# Reading the interface of a minibinder against RelE toxin

The target is the addiction module toxin RelE: MGEFQIVYSEGFSISLEQIIFQWENELGISQEKIQQFVTSIQRSLNLAAVFPQMYEEVSDIYHFNQPTYRIVIGKSYALFYRISEVKKEIYVGRIFQTKQFKVRF

The starting binder has 65 residues: QPELTPEEIIRELSSDPRLLEAYMRLFDERKGGRLASILASGRDDSPEKVAAMNALLREARRALQ

Structure prediction before any mutation:
């Protein structure tokens, strides 16, 4: 298939783990809601793999020096990704709360 | 025709290169407008976004007739 391959950064893994840890240990969020969150991430990234330019390009908003896209997950979270046309890759950055404005990839 | 879920839309677009090309072309033609804004933002399973994706998919199918 000619769709893009999804590649996860260390920043994605660390940020996801931190969010889940906080949800389980500080906020009492159910395993069902955690699974729904993970499923939503997977669904959105699968769509990006088919049509990478569909989501909003936000490099100016977050002061990145290269094109960077944002996917909103649920009401309060988003993640970044970048596209490599040459490698046919979607490179996935951090998950963050949408109220945050100083976020690294 | 009933509304497709995001998963069904992904399946259709990934399995038919002509449909995907038409969908992407129509999206690009509408860039900067309300439809493209809805498609680019918000969660993918929101009713408004699912409706917008389905509307564009139907238009893409018509473009291939």
């Amino acid at each position: 298939m000619g769709e893009f391959q999804i590649v996860y950064s260390e920043g994605f893994s660390i940020s996801l783990e931190q969010i889940i840890f906080q949800w389980e240990n500080e906020l009492g969020i159910s395993q069902e809601k955690i699974q729904q969150f993970v499923t939503s991430i997977q669904r959105s990234l699968n769509l990006a793999a088919v049509f990478p330019q569909m989501y909003e390009e936000v490099s100016d908003i977050y002061h990145f020096n290269q094109p960077t896209y944002r996917i909103v997950i649920g009401k309060s979270y988003a993640l970044f990704y970048r596209i490599s046309e040459v490698k046919k890759e979607i490179y996935v950055g951090r998950i963050f709360q949408t109220k945050q404005f100083k976020v690294r990839f | 025709q009933p509304e497709l879920t995001p998963e069904e839309i992904i399946r259709e677009l990934s399995s038919d290169p002509r449909l995907l090309e038409a969908y992407m072309r129509l999206f690009d033609e509408r860039k900067g407008g309300r439809l493209a804004s809805i498609l680019a933002s918000g969660r993918d399973d929101s009713p408004e976004k699912v409706a917008a994706m389905n509307a564009l998919l139907r238009e893409a199918r018509r473009a291939l007739q």

The site centres on a target helix carrying Arg43, Ser44, Asn46, Leu47 and Val50, followed by a loop with Phe51, Met54, Tyr55 and Glu56. Binder Glu7 and Asp45 pair with target Arg43, while the binder's second helix covers the hydrophobic Val50, Phe51 and Met54.

Structures and outcomes alike are computed, with a prediction rather than an experiment settling each comparison. Each variant is compared with the parent sequence, meaning the best design up to that point.

## E7M

E7M is predicted to bind much more weakly. Glu7, on the binder's first helix, forms a salt bridge with target Arg43, which neutral methionine cannot do. That loss is a likely cause, though the variant cannot be placed reliably on the target.

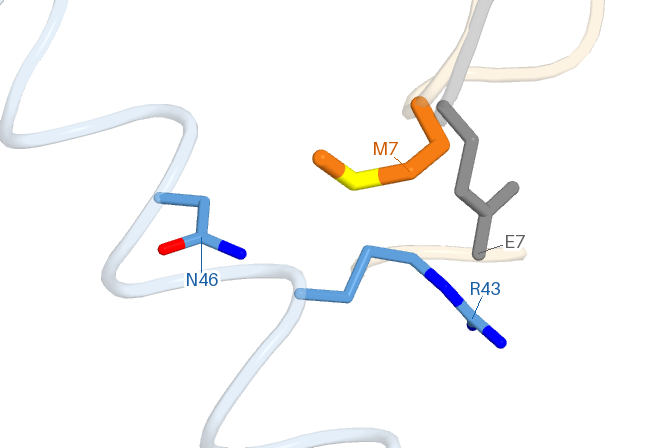
E7M overlaid on the parent's pose near target Arg43 and Asn46, with the old side chain gray, the new one orange and target residues blue. Here and below, any dashes link polar atoms that lie close in one sampled model; a bond that most other predictions lack is treated as absent in the text.

## Y23F

The predicted effect of Y23F is strongly positive, and it enters the parent sequence. Either ring rests against target Phe51 from the second helix, but binder Leu39 now also meets target Met54. Dropping the hydroxyl probably suits this hydrophobic patch, where a polar group would be costly to bury.

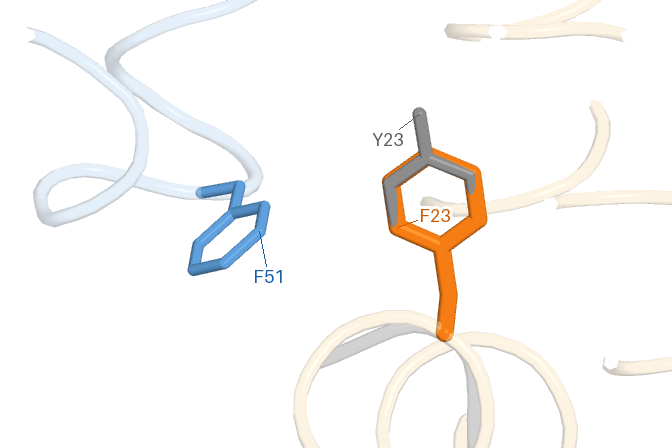
Y23F beside target Phe51.

## M24V

With M24V, the binder is predicted to bind more weakly, so Met24 stays. Both side chains contact target Phe51. Short, branched valine may cover the ring less well, and it is generally less comfortable in a helix.

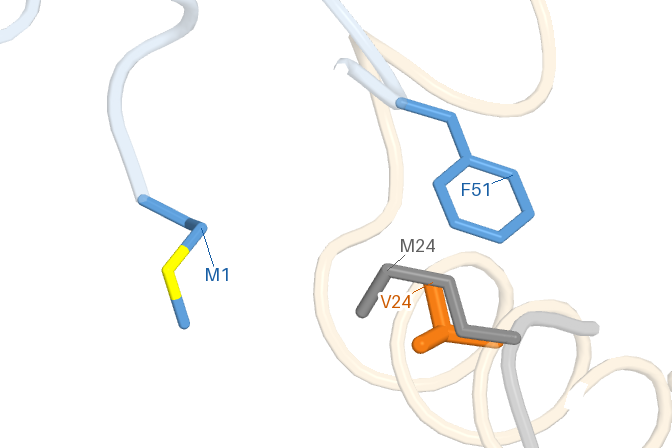
M24V with target Met1 and Phe51.

## E7D

E7D leaves predicted binding essentially unchanged and is not kept. The shorter acid preserves both the packing and the salt bridge with target Arg43. Binder Asp45 loses its own bridge to that arginine, at no apparent net cost.

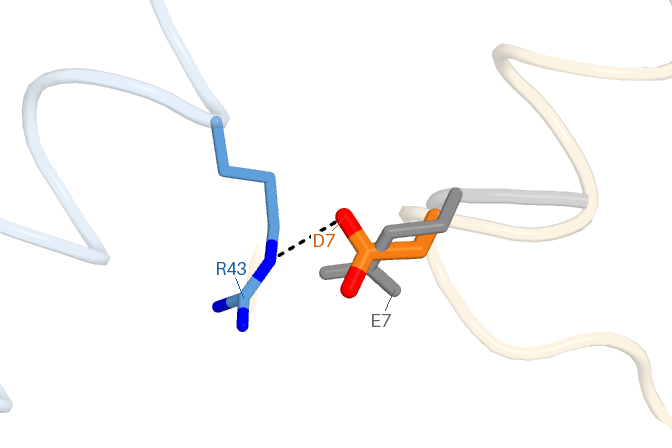
E7D beside target Arg43.

## S37R

The predicted effect of S37R is neutral, and the parent sequence stands. Neither serine nor arginine makes a lasting target contact from this spot on the third helix, which probably explains the indifference.

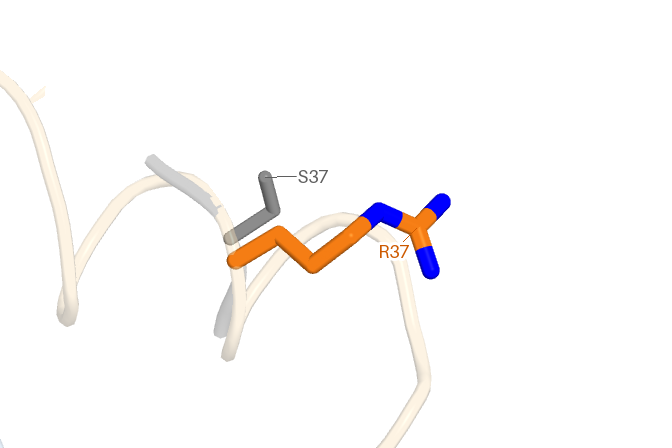
S37R, with no target residue near enough to draw.

## E7D, S14A and S37R

Together, E7D, S14A and S37R are predicted to tighten binding, and all three carry forward. Binder Asp7 keeps the bridge to target Arg43, and Arg37 still has no steady partner. In the first helix, Ser14 grazes target Val50, while Ala14 grazes Glu3 as well. Alanine's preference for helices may help, since the other two edits are neutral singly, but S14A is not tested alone and the gain belongs to the combination.

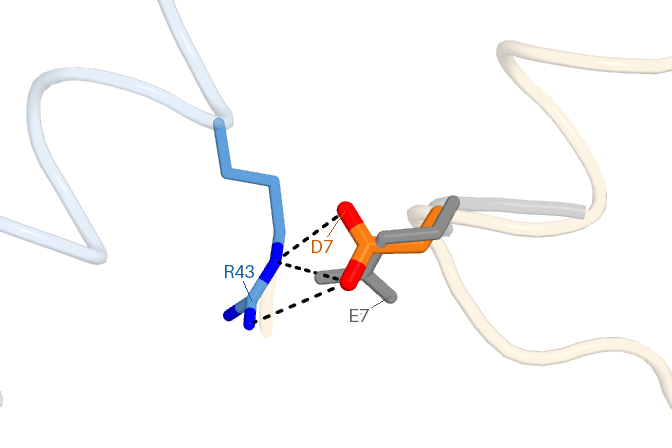
The E7D edit of this variant, with target Arg43.

## D7T, L20I and D44S

This trio has a strongly negative predicted effect and is dropped. In the parent sequence, Asp7 pairs with target Arg43, Leu20 lies against target Val50, and the loop residue Asp44 hydrogen-bonds to target Ser44 and Tyr55. Removing two engaged acids is a plausible cause, but no dependable pose emerges to confirm it.

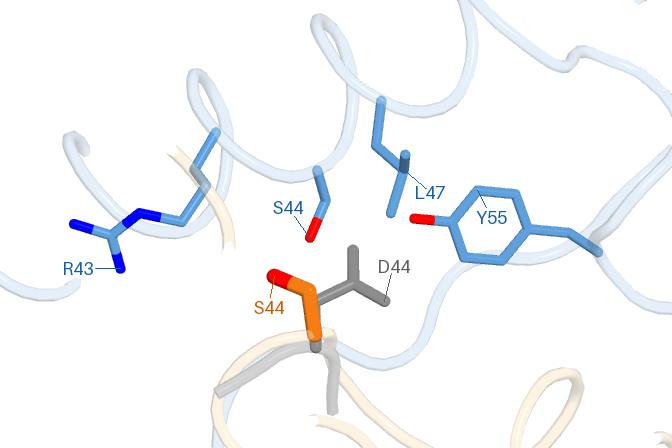
D44S overlaid on the parent's pose, with target Arg43, Ser44, Leu47 and Tyr55.

## M53Q

M53Q is predicted to bind far more weakly, so methionine remains. Either residue only brushes target Leu47 from the fourth helix, yet binder Ile10 loses contact with target Arg43, and binder Ala40 with target Tyr55. Methionine may support the binder's hydrophobic packing in a way that polar glutamine cannot.

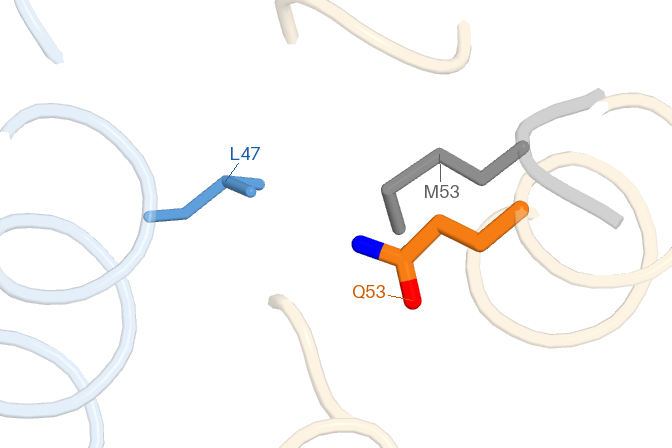
M53Q near target Leu47.

## P6L, I10F and F27M

Predicted binding falls sharply with P6L, I10F and F27M, and none is kept. Binder Pro6 normally touches target Arg43, Ile10 spans target Arg43, Asn46 and Leu47, and Phe27 covers target Phe51 and Met54. The replacements are hydrophobic but differently shaped. With their placement uncertain, no single edit can be blamed.

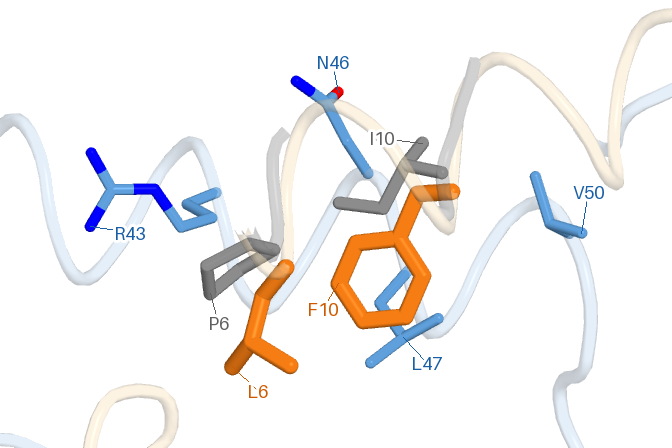
I10F and P6L overlaid on the parent's pose, with target Arg43, Asn46, Leu47 and Val50.

## D7L, L39A and D45L

The predicted effect here is large and negative, leaving the parent sequence as it is. Leucines replace two acids near target Arg43, the bridging Asp7 and the loosely touching Asp45, while L39A shortens the side chain lying on target Met54. No convincing complex is modelled, and lost charge and lost packing could both contribute.

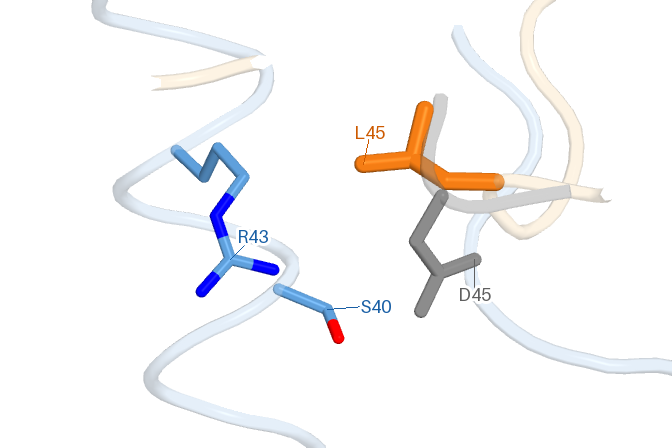
D45L overlaid on the parent's pose, with target Ser40 and Arg43.

## F27V, D44N and D45E

This variant is predicted to bind much more weakly and is set aside. Valine removes the ring covering target Phe51 and Met54, asparagine neutralizes the partner of target Ser44 and Tyr55, and glutamate lengthens the acid near target Ser40 and Arg43. The modelled pose is too uncertain to separate these effects.

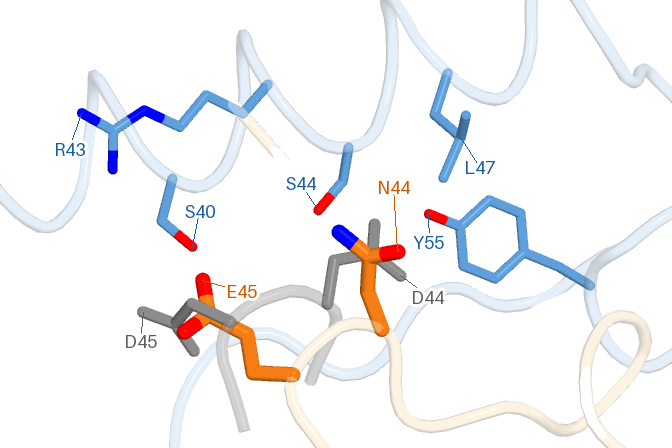
D44N and D45E with target Ser40, Arg43, Ser44, Leu47 and Tyr55.

## I10Y

I10Y is predicted to bind more tightly and joins the parent sequence. Where isoleucine contacts target Arg43, Asn46 and Leu47, tyrosine lies against Glu3, Asn46 and Val50 and hydrogen-bonds to Glu3. Binder Asp44 also gains contact with target Leu47, while binder Pro6 loses target Arg43. The benefit plausibly comes from a ring that supplies packing while carrying its hydroxyl out to a polar partner.

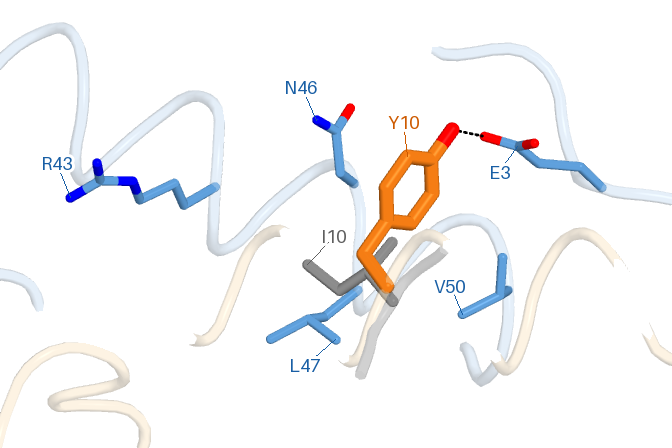
I10Y with target Glu3, Arg43, Asn46, Leu47 and Val50.

## D7E

Restoring glutamate with D7E has a strongly negative predicted effect, so Asp7 stays. Aspartate holds a salt bridge with target Arg43, whereas glutamate now only skims it. The two acids are interchangeable in the earlier background, so the intervening edits, perhaps nearby Tyr10, seem to make length matter.

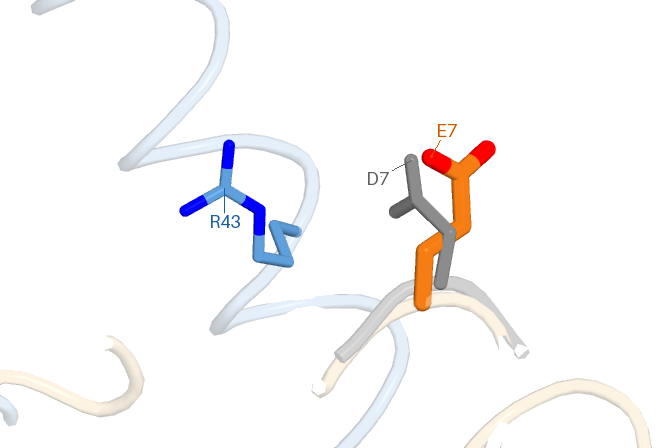
D7E beside target Arg43.

## L20R, E21R and F27Y

Much weaker binding is predicted for these second-helix edits, which are discarded. Binder Leu20 lightly touches target Met1 and Val50, Glu21 has no steady target partner, and Phe27 sits on target Phe51 and Met54. Adding charge and a hydroxyl beside hydrophobic surface may be the trouble, though the new contacts are unresolved.

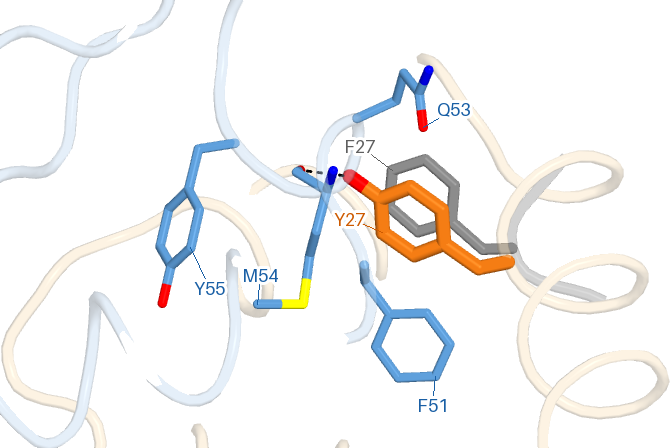
F27Y with target Phe51, Gln53, Met54 and Tyr55.

## D7P, P17I and L39S

The combination is predicted to bind far more weakly and is not adopted. D7P removes the bridge to target Arg43 and may strain the first helix. P17I alters a marginal contact with target Met1, and L39S puts a small polar group where leucine meets target Met54. Without a trustworthy pose, their shares are unknown.

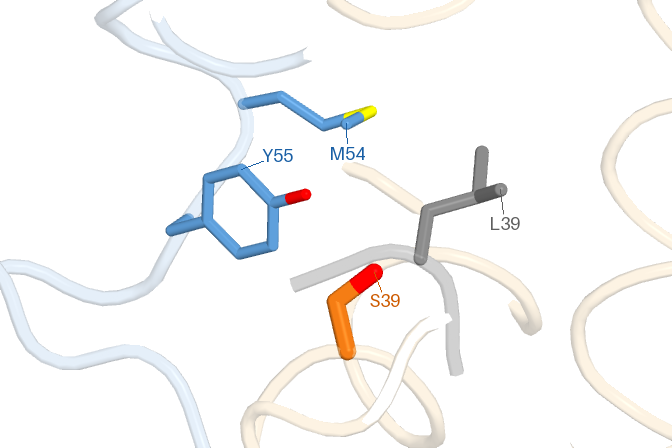
L39S overlaid on the parent's pose, with target Met54 and Tyr55.

## L20R, D44P and D45P

For L20R, D44P and D45P the predicted effect is strongly negative, and the parent sequence holds. Binder Asp44 hydrogen-bonds to target Ser44 and Tyr55, and Asp45 now bonds to target Ser40 and bridges to Arg43. Prolines cannot make those bonds and may reshape the loop, while Arg20 adds charge near target Val50. How this variant would dock is unclear.

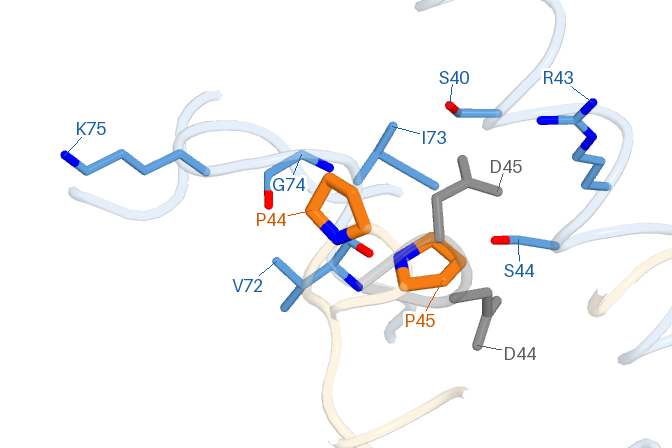
D44P and D45P overlaid on the parent's pose, with target Ser40, Arg43, Ser44 and Val72 through Lys75.

## D44L

D44L alone is predicted to weaken binding greatly and is not kept. Leucine resembles aspartate in shape but cannot accept hydrogen bonds from target Ser44 and Tyr55, and the variant finds no well-defined pose. This suggests that the position depends on polar chemistry as well as fit.

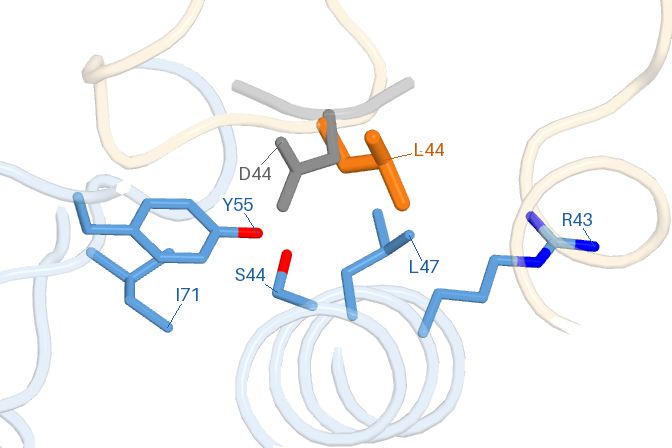
D44L overlaid on the parent's pose, with target Arg43, Ser44, Leu47, Tyr55 and Ile71.

## The design with E7D, I10Y, S14A, Y23F and S37R

The best design overall has a confidently modelled interface and is predicted to bind far more tightly than the start: QPELTPDEIYRELASDPRLLEAFMRLFDERKGGRLARILASGRDDSPEKVAAMNALLREARRALQ

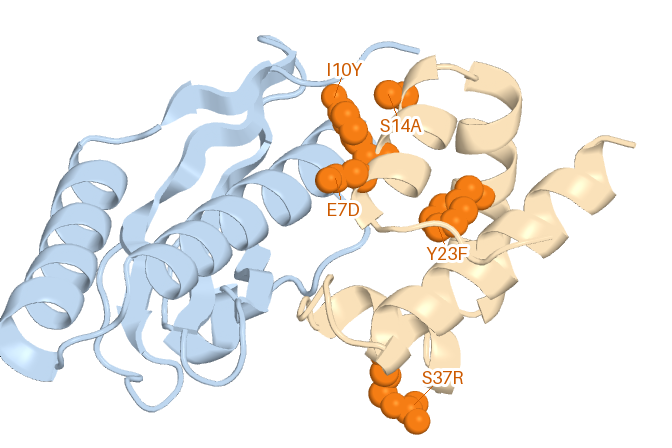
The final complex, with the target pale blue, the binder pale orange and side chains that differ from the start as orange spheres.

## What RelE wants from a binder

The predictions favor a hydrophobic face over target Phe51 and Met54, built from binder Phe23, Met24, Phe27 and Leu39, with Met53 against target Leu47. At binder position 10, they favor a tyrosine that reaches target Glu3.

Acids serve the polar side: binder Asp7 and Asp45 pair with target Arg43, and binder Asp44 bonds to target Ser44 and Tyr55. Single edits support positions 7 and 44, while the case for Asp45 is less firm. The model also shows backbone hydrogen bonds from binder Ala40 to target Glu56 and from binder Ser41 and Arg43 to target Val72, though no variant edits those positions.

The predictions disfavor hydrophobic replacements for the acids at binder positions 7 and 44, glutamate at 7 in the final background, a hydroxyl on the ring at 23, valine at 24 and glutamine at 53.